Fitting a minibinder to a Pseudomonas antitoxin

The last residue of this target is a phenylalanine, a broad, oily ring at the tip of a loop. It belongs to the antitoxin Xre/MbcA/ParS toxin-binding domain-containing protein from the Pseudomonas syringae group, and it lies within the site covered by our 94-residue minibinder. All structures and outcomes here are computed, and nothing is measured in the lab.

The target sequence is: MFTDARRENTYVAYKARLRTYLHIAPDASGQDIRKLIDSGFPVSTAKSFCDAVKLSPADRDQIIPVETLTAGLELGKPLTPHQSDRLYRFAHITAMAESIFGSDEKAMQWLSKPKKRFSGKSPLSMLTTTEGASQVEGMLIQLAEGFAF

The starting binder is: PSELERQIAAVERQMEAVFDRYVAKWNKEFDELWEEVMRLKREAARAGSGEAEREMERQIRQAIQRFQRKLAPYIREYAALARRRQDLKRRLAA

Co-folded model of the target and the binder:
Amino acid sequence: MFTDARRENTYVAYKARLRTYLHIAPDASGQDIRKLIDSGFPVSTAKSFCDAVKLSPADRDQIIPVETLTAGLELGKPLTPHQSDRLYRFAHITAMAESIFGSDEKAMQWLSKPKKRFSGKSPLSMLTTTEGASQVEGMLIQLAEGFAF
Amino acid sequence: PSELERQIAAVERQMEAVFDRYVAKWNKEFDELWEEVMRLKREAARAGSGEAEREMERQIRQAIQRFQRKLAPYIREYAALARRRQDLKRRLAA
């Protein structure tokens, strides 16, 4: 690990960002988060997240298509569990990167840049699957900890 | 701000600069390590023997060690700055 102090600051910053993006309490358990996903996040939460991180239309559409977003805001329906799982993966990885780099801009640059490990895909493009998100998370941890593999 | 407070801020800026250099070095060295690991895996798969697989595993471990050694100076520099920051903070609190 770089230092214990940097690790603790990163964890605190991560929790604060996840609270801001998804309104998840800092002490929420994994089971609490699973329940939120199964219940569905509000469509307004998805919109606010995408706006806050300035996702491209293509990346936003991976979470929720624009037509569904518009209809969901008008009807007040929550996201499906599948859409909520995608939203959580994007918010989790974005918050993690922002906390590690200490800069929203540096985090998004890293997340948007093609990586050889991902066969030329960006880390953002990997988040459409649970497996891809896990690979991105592992790479961020390795970077923050100074580990390989 | 006091002189100690200015010194703490200067150390904190240095720590962030070291981390940025670390990230740049890490990204470059990780790409090279990944390519080497993939090449080794392809070669072992073509040979298709337990001997080739054991040699591949040995070479991957060595590549990881070289990667870690290239990053170690940045980690050491950051740790030294963190110790200096802590010393300055103790002096400020006294």

The binder's first helix makes most of the contacts, with help from its second. They meet a mix of hydrophobic and positively charged side chains on the target's helices and loops, including that terminal F149. Each variant makes one change to the binder and is compared with the best design so far.

Does the M38→H variant gain or lose affinity for the target? It is predicted to lose affinity. Neither side chain at this first-helix position keeps a steady hold on the target. Farther away, the binder's Y78 loses touch with the target's T3, but the contacts offer no clear explanation.

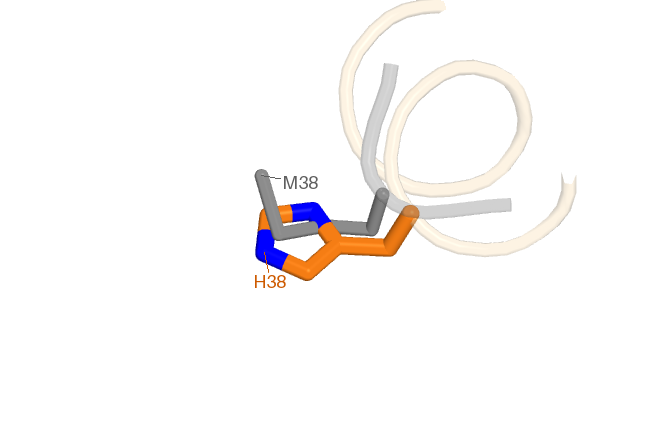
M38→H, with no target residue near enough to draw; in the close-ups, the old side chain is gray, the new one orange and the target's residues blue. Each close-up shows one of several predicted models, with close polar atoms joined by dashes; the text goes by what most predictions agree on, which may be fewer bonds.

Does Y78→W make the binder less effective? Yes, in the prediction. On the second helix, Y78 rests against the target's F2, T3 and R6 and hydrogen-bonds to R6. Tryptophan keeps only the packing against R6, and the binder's E16 moves its salt bridge from the target's R6 to K106. The larger ring, lacking a hydroxyl, probably suits this corner less well.

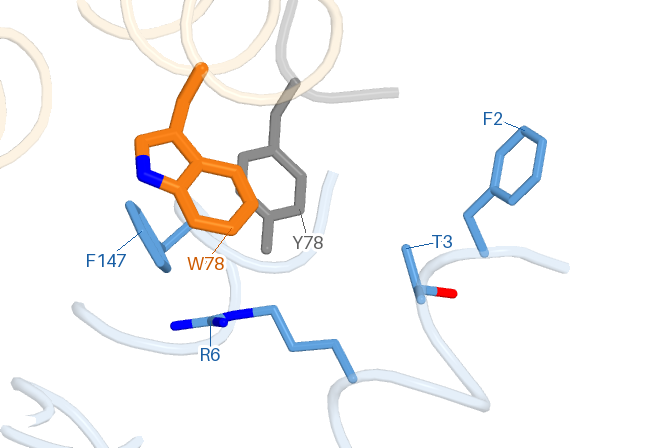
Y78→W beside the target's F2, T3, R6 and F147.

Does F67→M help, hurt or make no difference? It hurts predicted binding. F67, also on the second helix, leans on the target's A148, while methionine finds no lasting contact. The binder's Q68 gains a hydrogen bond to the backbone of the target's F147, but that apparently cannot make up for losing a firm, flat ring.

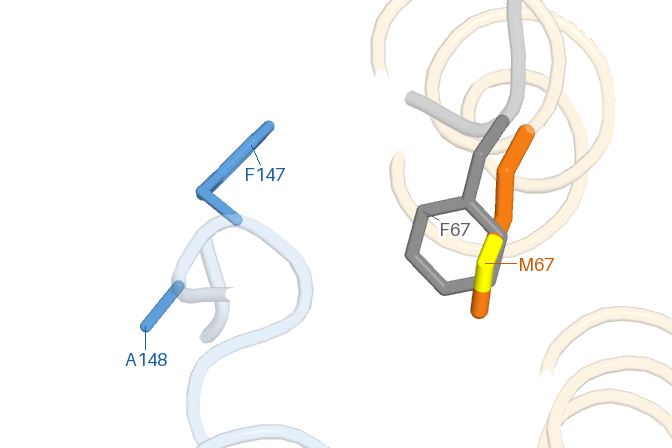
F67→M with the target's F147 and A148.

If we make D31→N, do we lose affinity? Yes, predicted affinity falls sharply. D31 on the first helix lies against the target's K116, and with asparagine the binder cannot be placed reliably on the target. Since the two side chains are nearly the same shape, the likely loss is negative charge beside the target's basic loop of K115, K116 and R117.

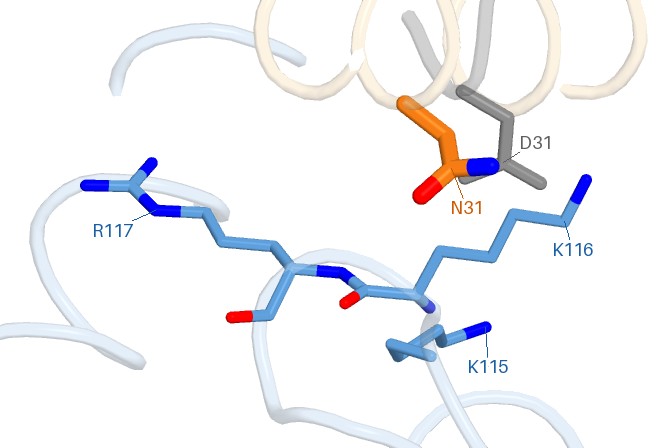
D31→N, laid onto the earlier design's pose, near the target's K115, K116 and R117.

Is affinity gained or lost with W34→F? Lost, by the computation. W34, a turn further along, touches both R117 and F149 of the target. Phenylalanine sits against K116 and R117 and gives up F149, suggesting that one ring is too small to span the two loops. The binder's Y78 also drops its contact with the target's T3.

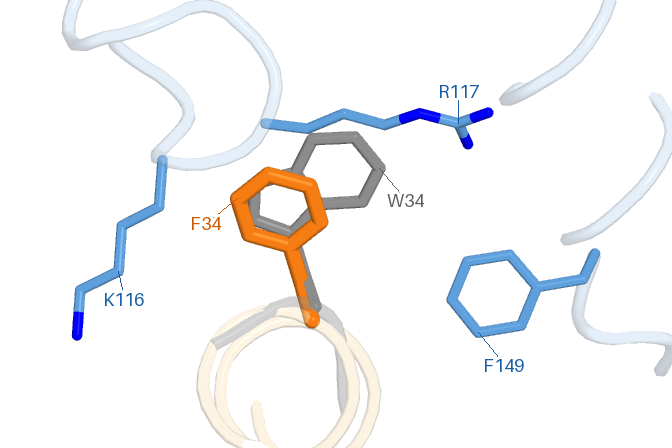
W34→F among the target's K116, R117 and F149.

Does F19→L leave the binder less effective? Yes, it is predicted to be far less effective. From the first helix, F19 nestles among the target's F2, R6, I100 and F101. The leucine variant has no trustworthy bound arrangement, so its contacts cannot be read. Leucine is hydrophobic too, but its branched shape may fit this spot poorly.

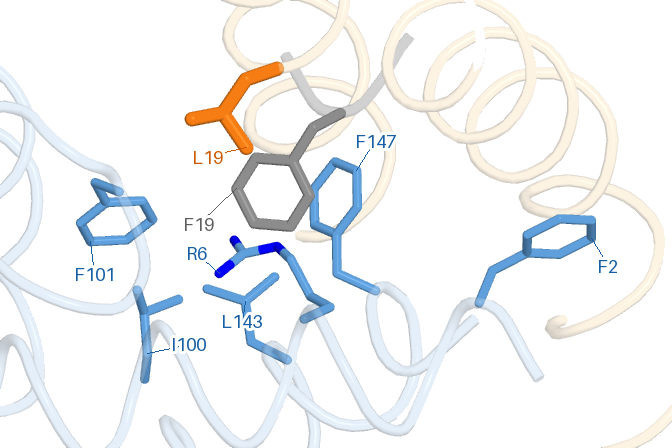
F19→L surrounded by the target's F2, R6, I100, F101, L143 and F147.

How does W34→Y rate: helpful, harmful or neutral? Harmful to modelled binding. Like phenylalanine, tyrosine trades the target's F149 for K116 while keeping R117, and the binder's Y78 again leaves the target's T3. A hydroxyl does not seem to replace the reach of tryptophan's double ring.

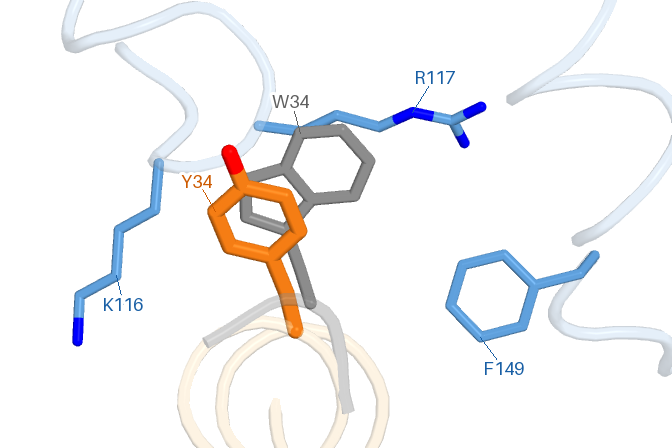
W34→Y with the target's K116, R117 and F149.

Does W26→R cost us affinity? Yes, the predicted loss is large. W26, in the middle of the first helix, covers the target's M139, Q142 and L143. With arginine, the bound position becomes too uncertain to interpret. Putting a flexible, charged side chain on this mostly oily stretch of helix is a plausible cause.

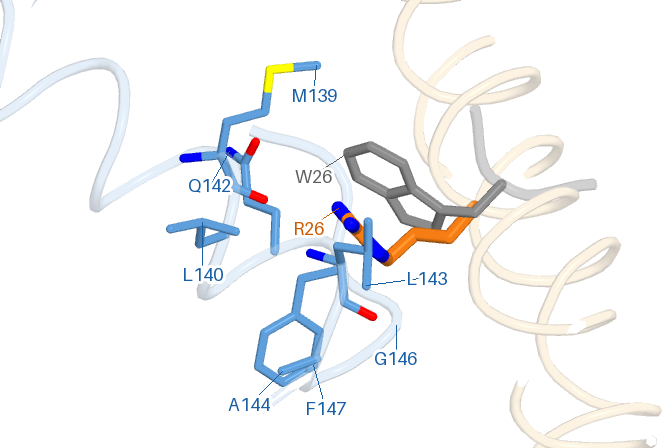
W26→R, laid onto the earlier design's pose, by the target's M139, Q142, L143, G146 and F147.

Does the W34→E variant bind more tightly or more loosely? More loosely, the prediction says. Glutamate only grazes the target's R117 and loses F149. Elsewhere, the binder's E16 switches from the target's R6 to K106, and the binder's Y78 loses the target's T3. Even beside a basic loop, this position appears to need breadth more than negative charge.

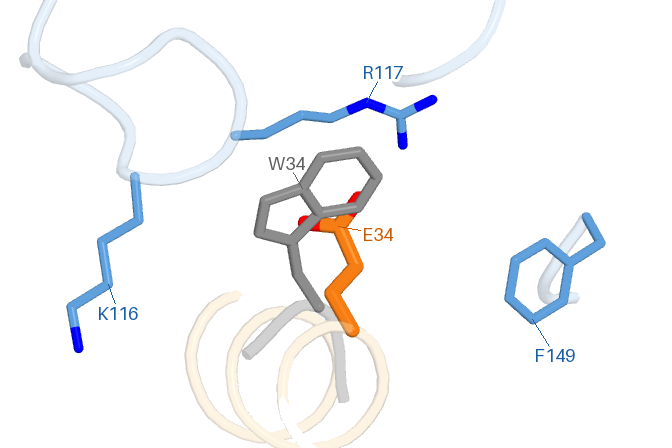
W34→E near the target's K116, R117 and F149.

Does E35→D make the binder less effective? No, it is predicted to be more effective, and this becomes the best design so far. Both acids at this first-helix position lie against the target's K116 and form a salt bridge with it. The shorter aspartate may give up less freedom in doing so, though the contacts do not settle that. The binder's Y78 loses the target's T3 here too, so that contact looks dispensable.

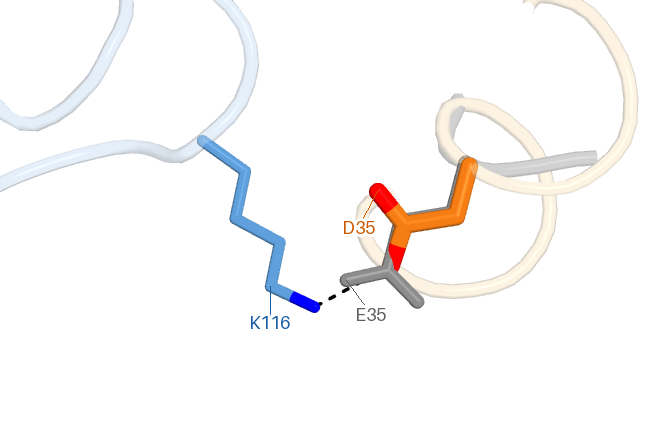
E35→D next to the target's K116.

Is V37→I a help, a hindrance or neither? A large hindrance to predicted binding. V37 on the first helix touches the target's F149, but isoleucine, despite being bigger, does not hold that contact. The binder's W26 also loses a hydrogen bond to the target's F147 backbone, and its I75 leaves the target's F2, while its A82 picks up the target's T3. The extra carbon may nudge the whole interface out of position.

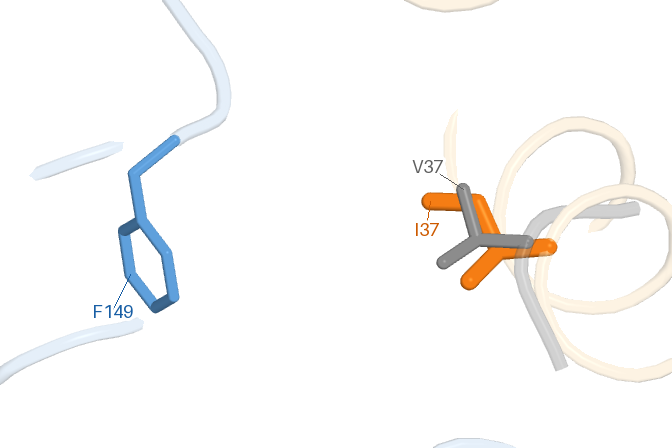
V37→I beside the target's F149.

If we make W26→F, does affinity fall? Yes, computed affinity drops steeply. Phenylalanine still covers the target's M139, Q142 and L143, but it lacks the ring NH that lets tryptophan hydrogen-bond to the target's F147 backbone. The binder's W34 also loses the target's F149, while its I75 gains the target's G146. Together with the arginine result, this suggests the position needs a broad ring and a well-placed donor at once.

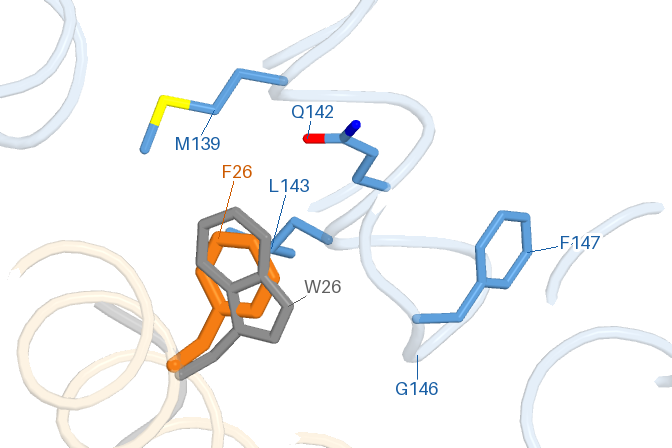
W26→F against the target's M139, Q142, L143, G146 and F147.

Does the F30→N variant gain or lose affinity? It gains predicted affinity and is carried forward alongside D35. F30 on the first helix presses against the target's R117, M139 and A148. Asparagine replaces that packing with hydrogen bonds to R117 and the backbone of A148. The small amide probably satisfies polar groups that the ring could only cover.

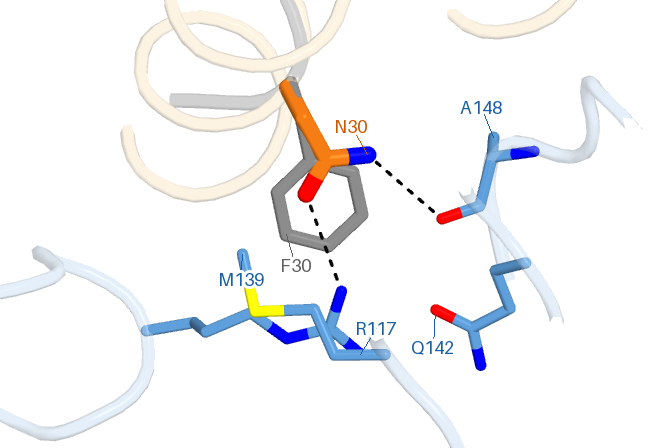
F30→N with the target's R117, M139, Q142 and A148.

Does E16→V render the binder less effective? No, it is predicted to be about equally effective, so we keep E16. This first-helix glutamate forms a salt bridge with the target's R6, whereas valine merely brushes the target's K106. The binder's I75 also slips off the target's M1. The salt bridge seems to add little, perhaps because water competes for both charges.

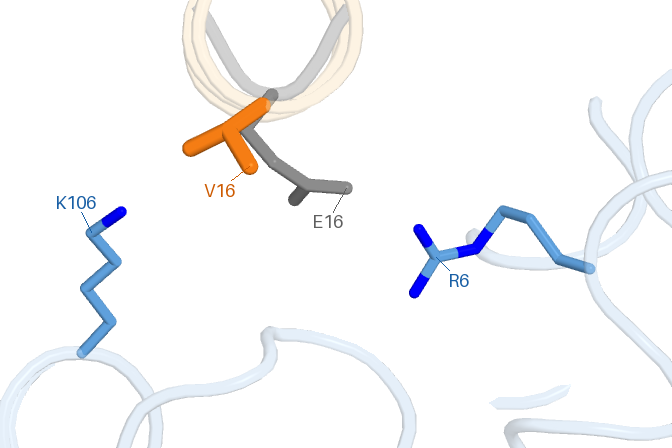
E16→V near the target's R6 and K106.

Does A79→N help, hurt or change nothing? It helps modelled binding and joins the best design so far. Alanine at this second-helix position has no consistent contact with the target. Asparagine reaches the start of the target's chain, hydrogen-bonding to the backbone of M1 and T3 and resting against F2 and T3. An amide can both donate and accept hydrogen bonds, which likely suits this open backbone.

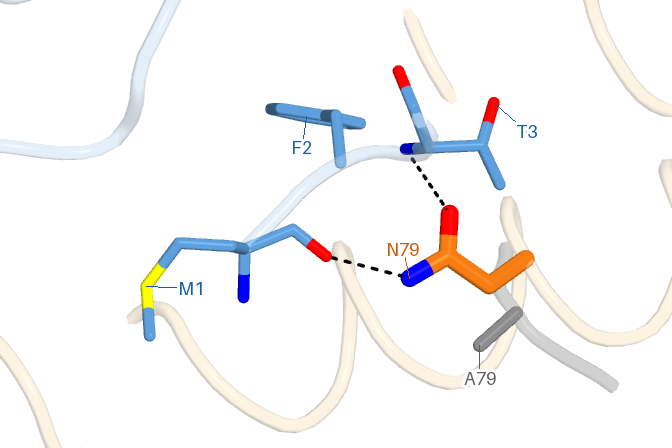
A79→N beside the target's M1, F2 and T3.

If we go on to N79→F, do we lose affinity? Yes, it is expected to fall. Phenylalanine touches only the target's M1, giving up the backbone hydrogen bonds and the packing on F2 and T3. That supports the idea that asparagine's advantage over alanine comes from polar pairing more than from added bulk.

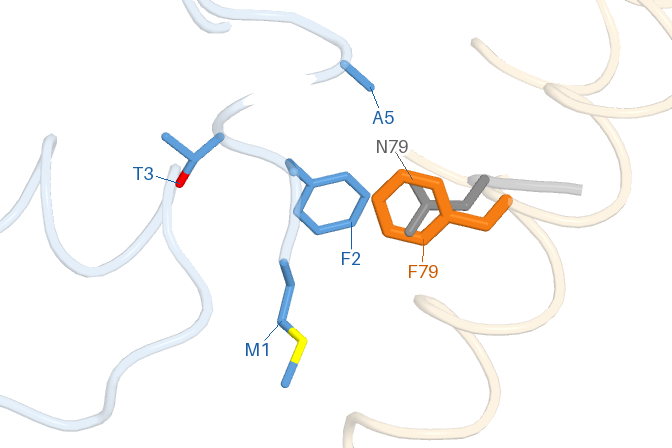
N79→F with the target's M1, F2, T3 and A5.

Does Y22→I strengthen or weaken binding? It greatly weakens predicted binding. Y22 on the first helix lies against the target's F2 and L143 and hydrogen-bonds to the backbone of L143 and G146. Isoleucine retains only F2. The binder's W26 gains a contact with the target's G146, but its N79 loses the hydrogen bond to the target's T3. Tyrosine's length and hydroxyl probably let it tie the two ends of the target's chain together.

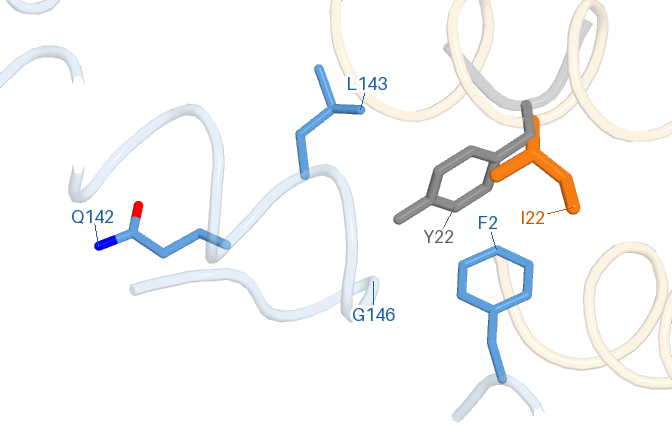
Y22→I among the target's F2, Q142, L143 and G146.

Is the binder less effective with F19→M? No, the prediction is about level, and F19 stays. Methionine keeps the target's F2 but gives up R6, I100 and F101, and the binder's N79 loses its hydrogen bond to the target's T3. The contacts do not explain why this costs so little. Methionine may adapt where branched leucine cannot, although the two were tried in different versions of the binder.

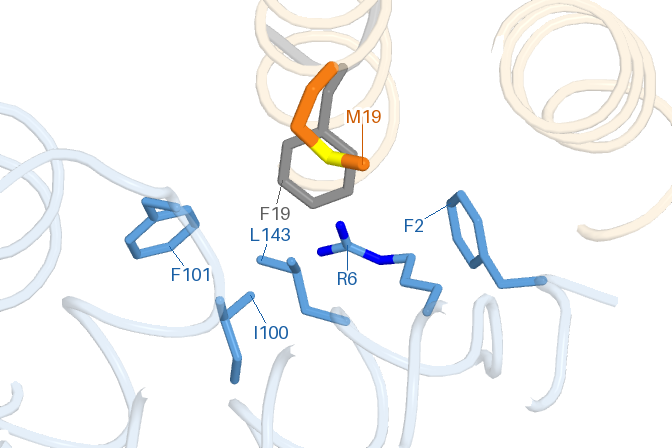
F19→M with the target's F2, R6, I100, F101 and L143.

The best design overall carries E35→D, F30→N and A79→N. It is predicted to bind far better than the starting design, and its interface is modelled with confidence.

Its sequence is: PSELERQIAAVERQMEAVFDRYVAKWNKENDELWDEVMRLKREAARAGSGEAEREMERQIRQAIQRFQRKLAPYIREYNALARRRQDLKRRLAA

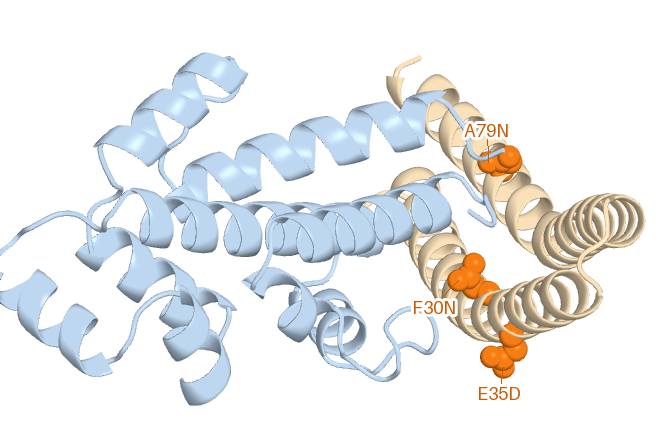
The final complex, with the target in pale blue, the binder in pale orange and the side chains that differ from the start as orange spheres.

So what does this target want? The predictions favor aromatic side chains that do more than one job. The binder's Y22 and W26 cover the target's L143 and its surroundings while hydrogen-bonding to backbone, its W34 spans the target's R117 and F149, and its Y78 both packs against and bonds to the target's R6. They also favor phenylalanine at binder position 67 against the target's A148, a compact valine at 37 against the target's F149, and phenylalanine or methionine at 19 by the target's F2.

Among polar side chains, the predictions favor short ones: aspartate at binder positions 31 and 35 facing the target's K116, and asparagine at 30 and 79, where the target offers backbone to bond with. The charge at binder position 16 appears optional. The changes they advise against are replacing the rings at 22, 26, 34, 67 or 78, removing the charge at 31, enlarging 37, and putting leucine at 19, histidine at 38 or phenylalanine at 79.